Target, a DUF192 domain-containing protein from Pseudomonadota: MYRVDAEVAETSGRRAQGLMGRERLLPHEGMVFVFPEQRAHCMWMRNTPLPLSVAFIDEAGRIINIEQMQPHTEDNHCAARPARYALEMNLGWFAQKGLGPGATVRGLKALPPPQ

Starting nanobody (VHH): QVQLQESGGGLVQAGGSLRLSCAASGRTFSLLAVGWFRKAPGKEREFVAAIVLSDDTTYYADSVKGRFAFSRDNAKNTVYLQMNSLKPEDTAVYYCVAKGPTHYYDPYGDDYDYWGQGTQVTVSS

The two are predicted to dock like this:
């Protein structure tokens, strides 16, 4: 069980902003996205100087897939199946913790509902 | 900061074709995506198609897949929607839409930053 200190992106504006312009995250810090629709959501790293990993997460809180995202790139990084949430951490965080598809993320139901 | 101008709508027989144009002006260098929504009388606006400008990834509503296709003229900041095999159900006002800089974007949702005024497409049976 690993704890994260995540900012919550539950509104359209917060999801669109994401971590753009952010130059630093502490090792346990991240951002959790709460989506209003279950879809194969995609992320872009335009204007994003931090190297990030994203875990796409289903409604049950299970990790679907993890993508490695390089700074300032415009490659699509998408969920392999419909996702309710995404969790972004520093690049490599999930691999270092031995976390992959099927791992459970707890606490998601307590997050603010998406807007 | 971005203005969208649609053109190419009109009246066409079922089975026919039209090509819609969407010309963007203003701060267009920052756009992530351009797309189309449509509104028929008595219905909610619905997603039709979108293209991501950086890599030409396209998204289509199931109802138009295989019949509608994007092309672009980057020199004119214009995208085109070729609409083939038109059906009466395609009758609607078509709105060009565009998305500005973003970390996350749902092509199928209606959270687009810029909307055009619309162009009427009418498909007669």
């Amino acid at each position: 069980m690993y704890r994260v200190d995540a900012e919550v992106a539950e509104t359209s504006g917060r999801r669109a902003q994401g971590l753009m312009g952010r130059e630093r995250l502490l090792p346990h810090e991240g951002m959790v996205f709460v989506f209003p629709e279950q879809r194969a959501h995609c992320m872009w790293m335009r204007n994003t100087p931090l190297p990030l990993s994203v875990a796409f997460i289903d409604e049950a809180g299970r990790i679907i897939n993890i993508e490695q995202m390089q700074p300032h790139t415009e490659d699509n990084h998408c969920a392999a199946r419909p996702a309710r949430y995404a969790l972004e951490m520093n690049l490599g965080w999930f691999a270092q913790k031995g976390l992959g598809p099927g791992a459970t993320v707890r606490g998601l139901k307590a997050l603010p509902p998406p807007q | 900061q971005v203005q969208l101008q649609e053109s190419g709508g009109g009246l066409v027989q079922a089975g026919g074709s039209l090509r819609l144009s969407c010309a963007a002006s203003g701060r267009t260098f920052s756009l992530l995506a351009v797309g189309w929504f449509r509104k028929a009388p008595g219905k909610e606006r619905e997603f039709v198609a979108a293209i991501v400008l950086s890599d030409d990834t396209t998204y289509y509503a199931d109802s138009v897949k295989g019949r509608f296709a994007f092309s672009r003229d980057n020199a004119k900041n214009t995208v085109y929607l070729q609409m083939n095999s038109l059906k009466p159900e395609d009758t609607a006002v078509y709105y060009c839409v565009a998305k500005g800089p973003t970390h996350y974007y749902d092509p199928y949702g209606d959270d687009y930053d810029y909307w055009g005024q619309g162009t009427q497409v009418t498909v007669s049976s």

The site spans target helix residues S12 and R15–Q17, strand residues including F33, F35 and E88, and loops carrying R39, H41–T48, E74 and N76. The nanobody's CDR1 and CDR2 meet target W44 and R46, while CDR3 supplies the remaining contacts. Numbering is sequential along each chain, not an antibody scheme. All structures and binding effects here are inferred by computation, not observed.

Substitutions are always in the nanobody. Each variant is built on and compared with the current lead, initially the starting sequence.

What does S54G + D106N do?

Prediction: The pair destabilizes the complex, and no reliable pose emerges. S54 only grazed target E74, whereas D106 formed a salt bridge with target R39. Neutral asparagine cannot supply that charge, a possible cause.

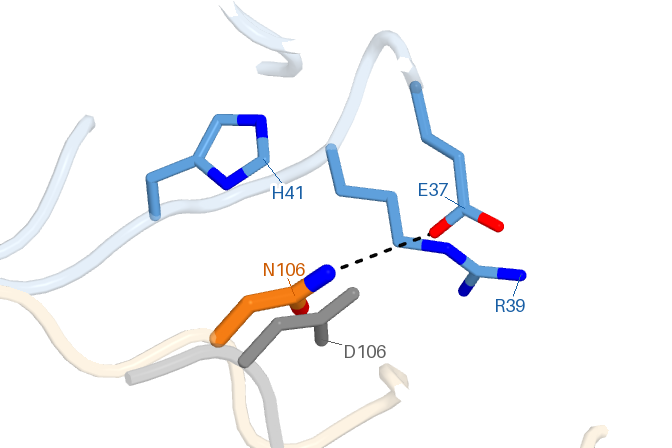
D106N near target E37, R39 and H41, with the old side chain gray, the new orange and target residues blue. In every panel, a dashed line is a polar contact in that particular model; the description keeps to bonds found in a majority of the models.

How does Y104I + Y105F + D106N fare?

Prediction: Binding is less likely, and the pose is uncertain. Y104 lay against target R15, F35, H41 and M43, hydrogen-bonding to H41. Isoleucine lacks its ring and hydroxyl, and the charge at 106 also goes. Y105 only brushed target C42.

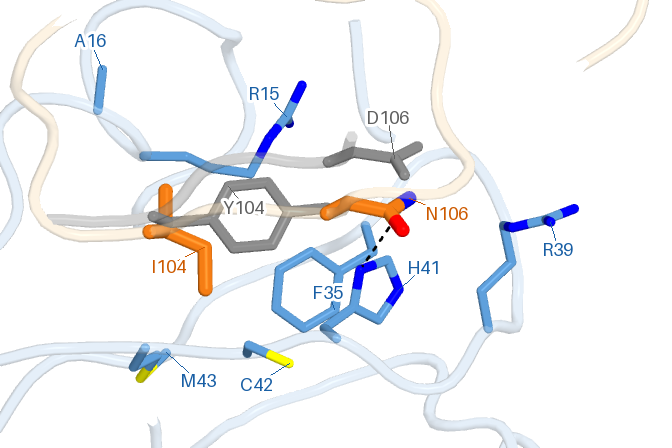
Y104I + D106N near target R15, F35, R39 and H41.

What follows from Y105S + D111F?

Prediction: The complex is destabilized, with no dependable pose. Phenylalanine cannot reproduce D111's hydrogen bond to target S12, though shrinking residue 105 may also matter.

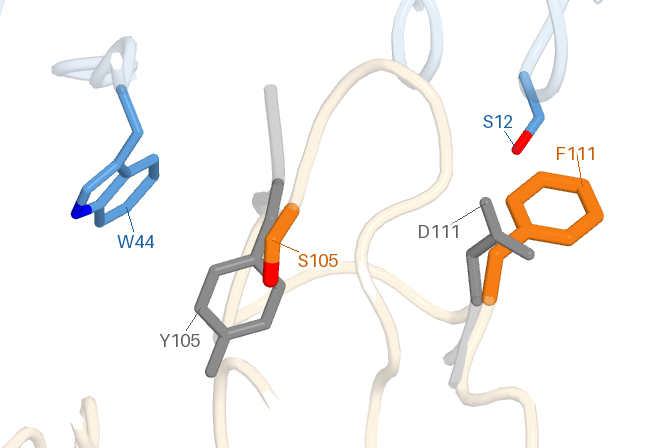
Y105S + D111F laid onto the earlier pose, near target S12 and W44.

What about V52I + D55G in CDR2?

Prediction: The complex is greatly stabilized, making this the current lead. The larger I52 still rests on target W44 and may fit its indole better. G55 gives up a marginal contact with target N76, which T57 now hydrogen-bonds. P101 gains contact with target R46, while D111 loses its bond to target S12.

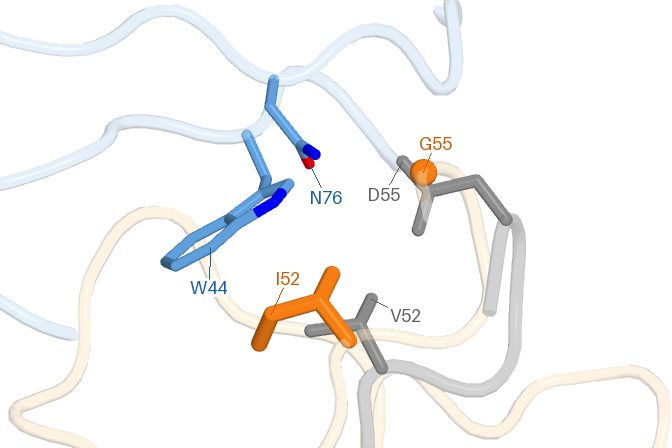
V52I + D55G near target W44 and N76.

Does Y104H + Y105W alter binding?

Prediction: Stability is about the same, so the current lead stays. H104 keeps a ring against target R15 and F35 and a hydrogen bond to H41. Residue 105 leaves target W44 to hydrogen-bond with C42 and N76. Lost contacts from I52, T57 and P101 may offset these gains.

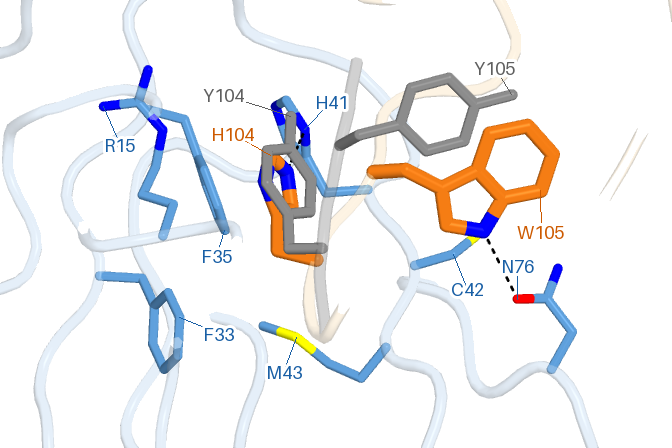
Y104H + Y105W near target F35, H41, C42 and N76.

How does L32I + D106N compare?

Prediction: This variant is far less likely to bind and has no trustworthy pose. It reshapes a side chain resting on target W44 and again removes the charge facing target R39. Either could be responsible.

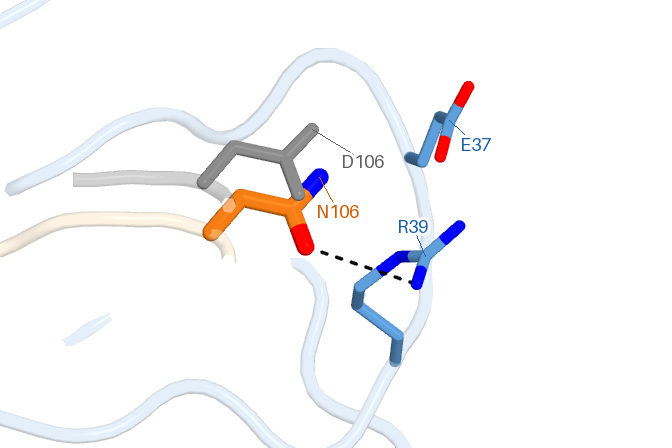
D106N near target E37 and R39.

What happens with L31I + L32Y + Y105W?

Prediction: The complex is strongly destabilized. Residue 31 stays peripheral, and Y32 keeps contact with target W44 while adding a hydrogen bond to N76. However, residues 52 and 105 both leave W44, and T57 loses its bond to target N76. The larger rings may disrupt the fit here.

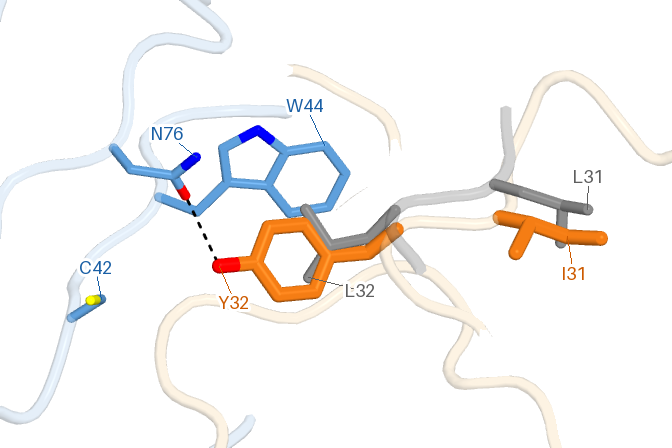
L31I + L32Y near target C42, W44 and N76.

What is the effect of S54Y + T102A + G109S?

Prediction: Together they stabilize the complex and become the current lead. S54 reached only target E74, whereas Y54 lies against W44, R46 and E74 and hydrogen-bonds to R46, plausibly explaining the gain. A102 touches target A16 without threonine's hydrogen bond, and residue 109 still makes no lasting contact.

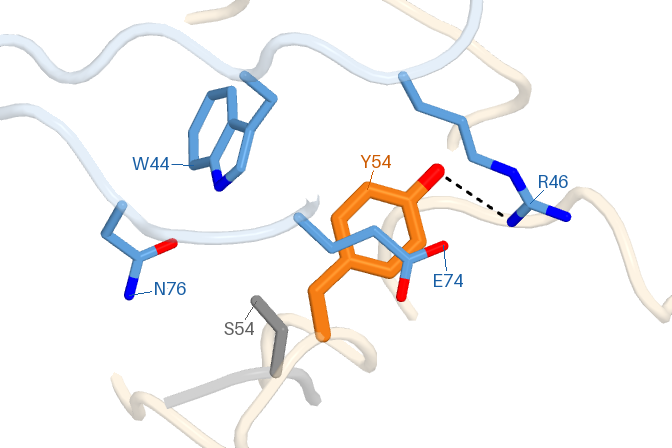
S54Y near target W44, R46 and E74.

Where does Y105N + Y108H lead?

Prediction: Binding becomes less likely. H108 adds a hydrogen bond to target R39, but D106 packs less against that arginine. N105 hardly reaches target W44, so lost nonpolar contact may outweigh the new bond.

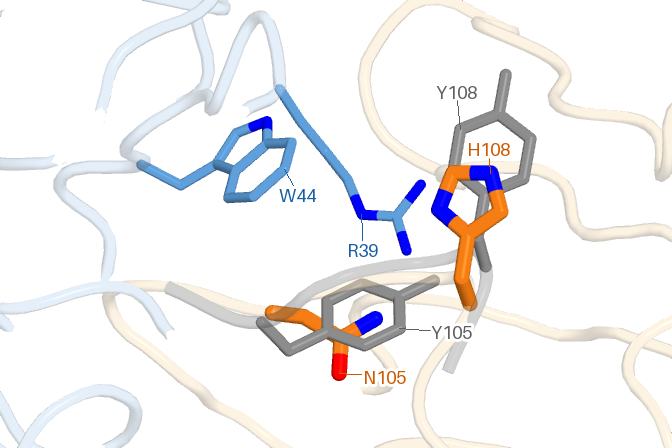
Y105N + Y108H near target R39 and W44.

What does H103Y do alone?

Prediction: It sharply destabilizes the complex. Tyrosine keeps the main-chain hydrogen bonds to target A16 and W44, still bonds to E88, and adds contact with M20, M43 and M45. Histidine's side-chain bond to the target W44 backbone disappears, however. This pocket seems to favor the smaller ring and its precisely placed nitrogens.

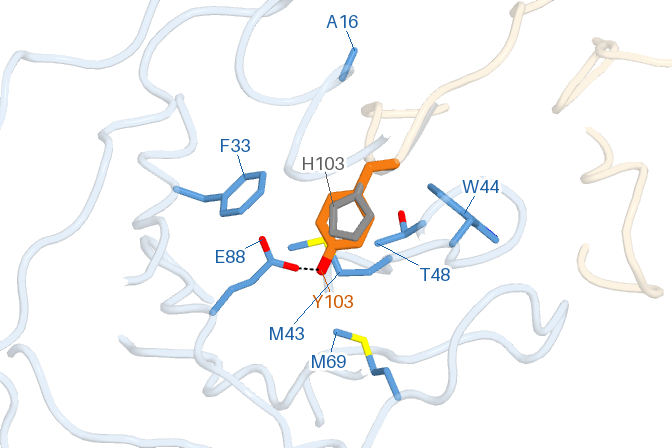
H103Y near target A16, F33, M43, W44 and E88.

And Y105I alone?

Prediction: Binding is more likely, and this becomes the current lead. Isoleucine packs against target W44 as tyrosine did, while H103 gains contact with target M43. A compact nonpolar side chain may help CDR3 settle.

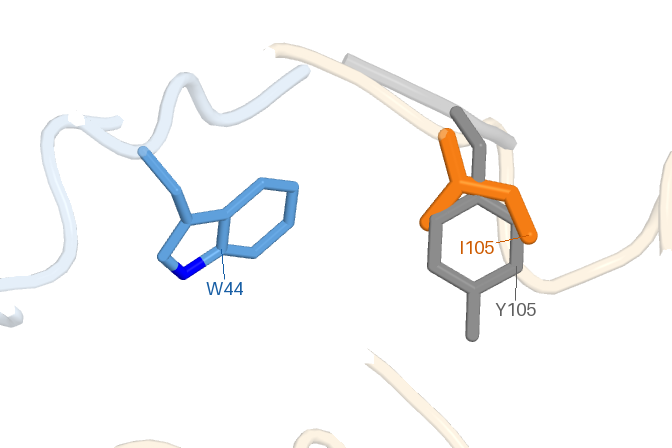
Y105I beside target W44.

How does F29W + D106E + D111N perform?

Prediction: Stability falls steeply. W29 retains the backbone bond to target R46, and N111 hydrogen-bonds to target S12. The longer E106 abandons target R39 for a salt bridge with R15, suggesting that reach matters alongside charge.

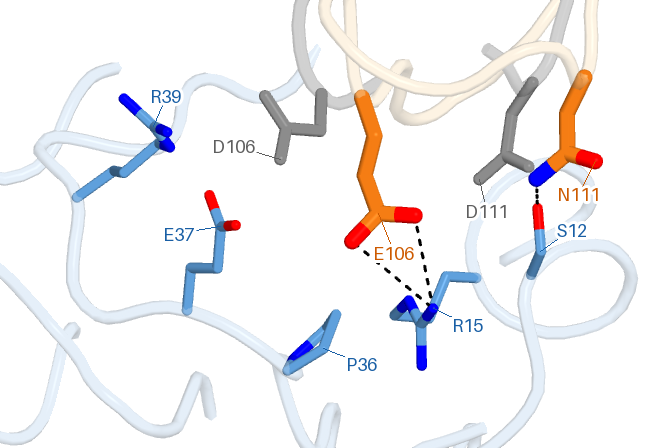
D106E + D111N near target S12, R15 and R39.

What comes of F29W + Y104M + I105V?

Prediction: Binding is much less likely, and no pose is convincing. Methionine lacks Y104's ring and the hydroxyl suited to target H41, while valine offers target W44 less surface. Their effects cannot be separated from that of F29W.

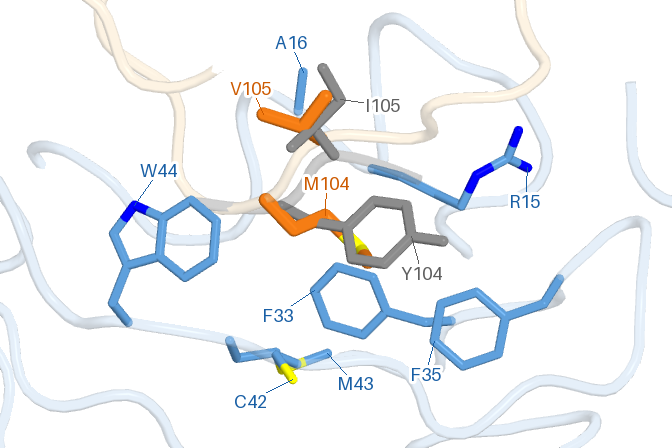
Y104M + I105V near target R15, F35, M43 and W44.

What about Y104K + D106E + Y108F?

Prediction: The complex is heavily destabilized, its pose unresolved. Lysine would bring positive charge near target R15, and both residues that contacted target R39 are altered. Any of these could contribute.

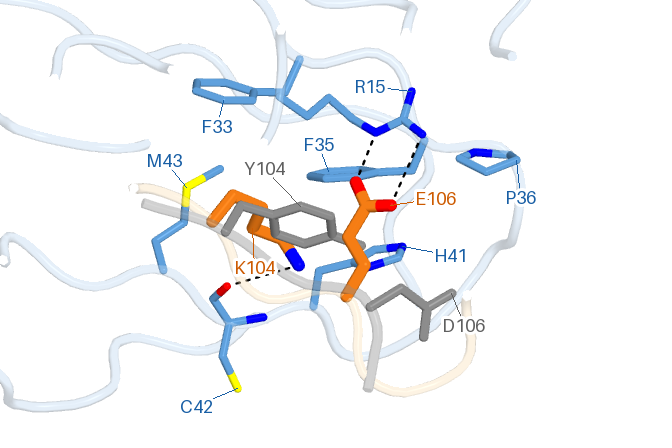
Y104K + D106E near target R15, F35 and H41.

How does L32D affect the complex?

Prediction: It destabilizes it. D32 still touches target W44 and adds a hydrogen bond to N47, but F29 loses its backbone bond to target R46. A carboxylate is probably a poorer partner for the indole face than leucine.

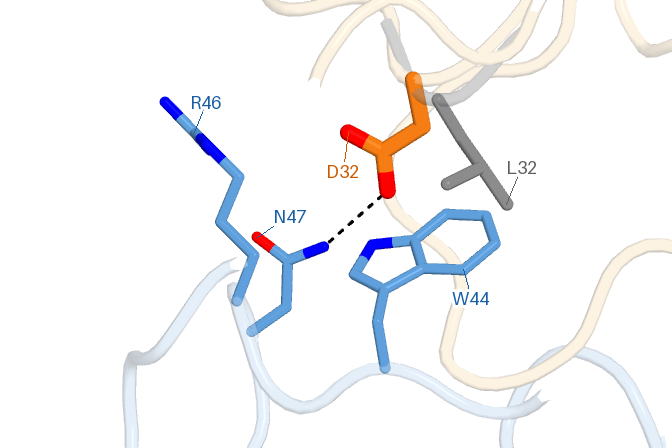
L32D near target W44, R46 and N47.

What does G55D + T57S bring?

Prediction: The pair stabilizes the complex and becomes the current lead. The restored D55 now hydrogen-bonds to target W44 and N76, while S57 only skims N76. S30 replaces F29 in bonding to target R46, and I105 loses contact with target W44. Aspartate's value may depend on its neighbors, now including I52 and Y54.

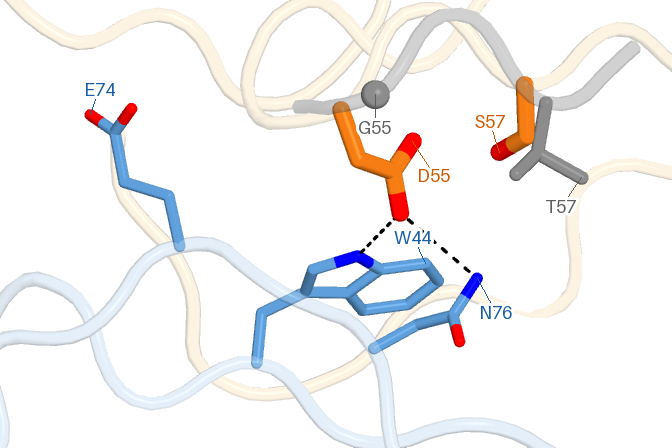
G55D + T57S near target W44, E74 and N76.

Does F29M + D111T make a difference?

Prediction: Binding is about equally likely, and the current lead stands. Residue 29 loses a faint contact with target R46, and T111 touches target S12 without aspartate's hydrogen bond. Neither interaction appears essential.

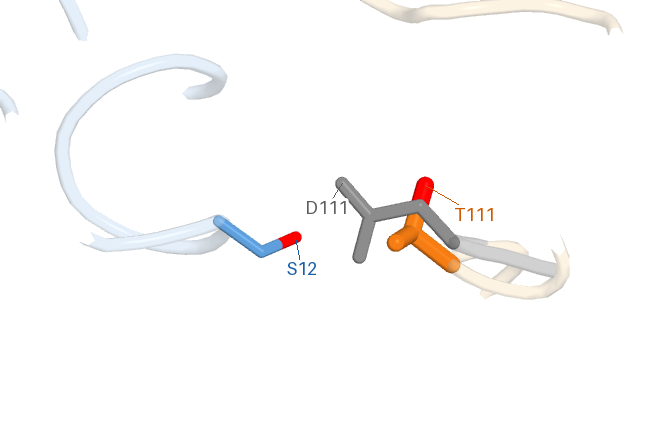
D111T beside target S12.

What results from S57E + Y104R?

Prediction: This variant is far less likely to bind, with no credible pose. Arginine replaces the ring beside target F35 and may repel R15. Glutamate near D55 could also be unfavorable.

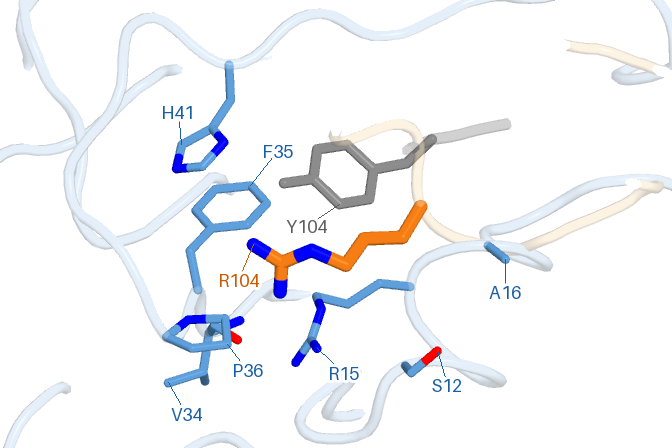
Y104R laid onto the earlier pose, near target R15, F35 and H41.

The best design overall carries V52I + S54Y + T57S + T102A + Y105I + G109S. It has a confidently modelled interface and is predicted to be far more likely to bind than the starting nanobody.

Its sequence: QVQLQESGGGLVQAGGSLRLSCAASGRTFSLLAVGWFRKAPGKEREFVAAIILYDDSTYYADSVKGRFAFSRDNAKNTVYLQMNSLKPEDTAVYYCVAKGPAHYIDPYSDDYDYWGQGTQVTVSS

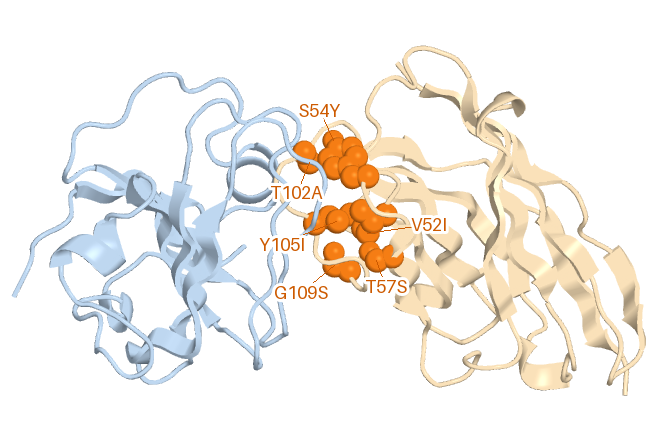
The final complex, with the target pale blue, the nanobody pale orange and side chains that differ from the start as orange spheres.

For this target, the predictions favor a CDR3 anchored by H103, which hydrogen-bonds to target A16, W44 and E88. Position 104 appears to need a ring that can lie against target F35 and hydrogen-bond to H41, as tyrosine and histidine do. Aspartate suits position 106, opposite target R39, with Y108 alongside, and isoleucine is favored at 105.

Around target W44, the predictions favor nonpolar L32 and I52, an aromatic Y54 that also reaches target R46 and E74, and D55 as a hydrogen-bond partner for target W44 and N76. Positions 29 and 111 tolerate some change.

The predictions argue against tyrosine at 103 and aspartate at 32. They also disfavor nonaromatic residues at 104 and neutralizing or lengthening D106, although those changes appear only alongside others. An added hydrogen bond or extra contact does not by itself make predicted binding stronger.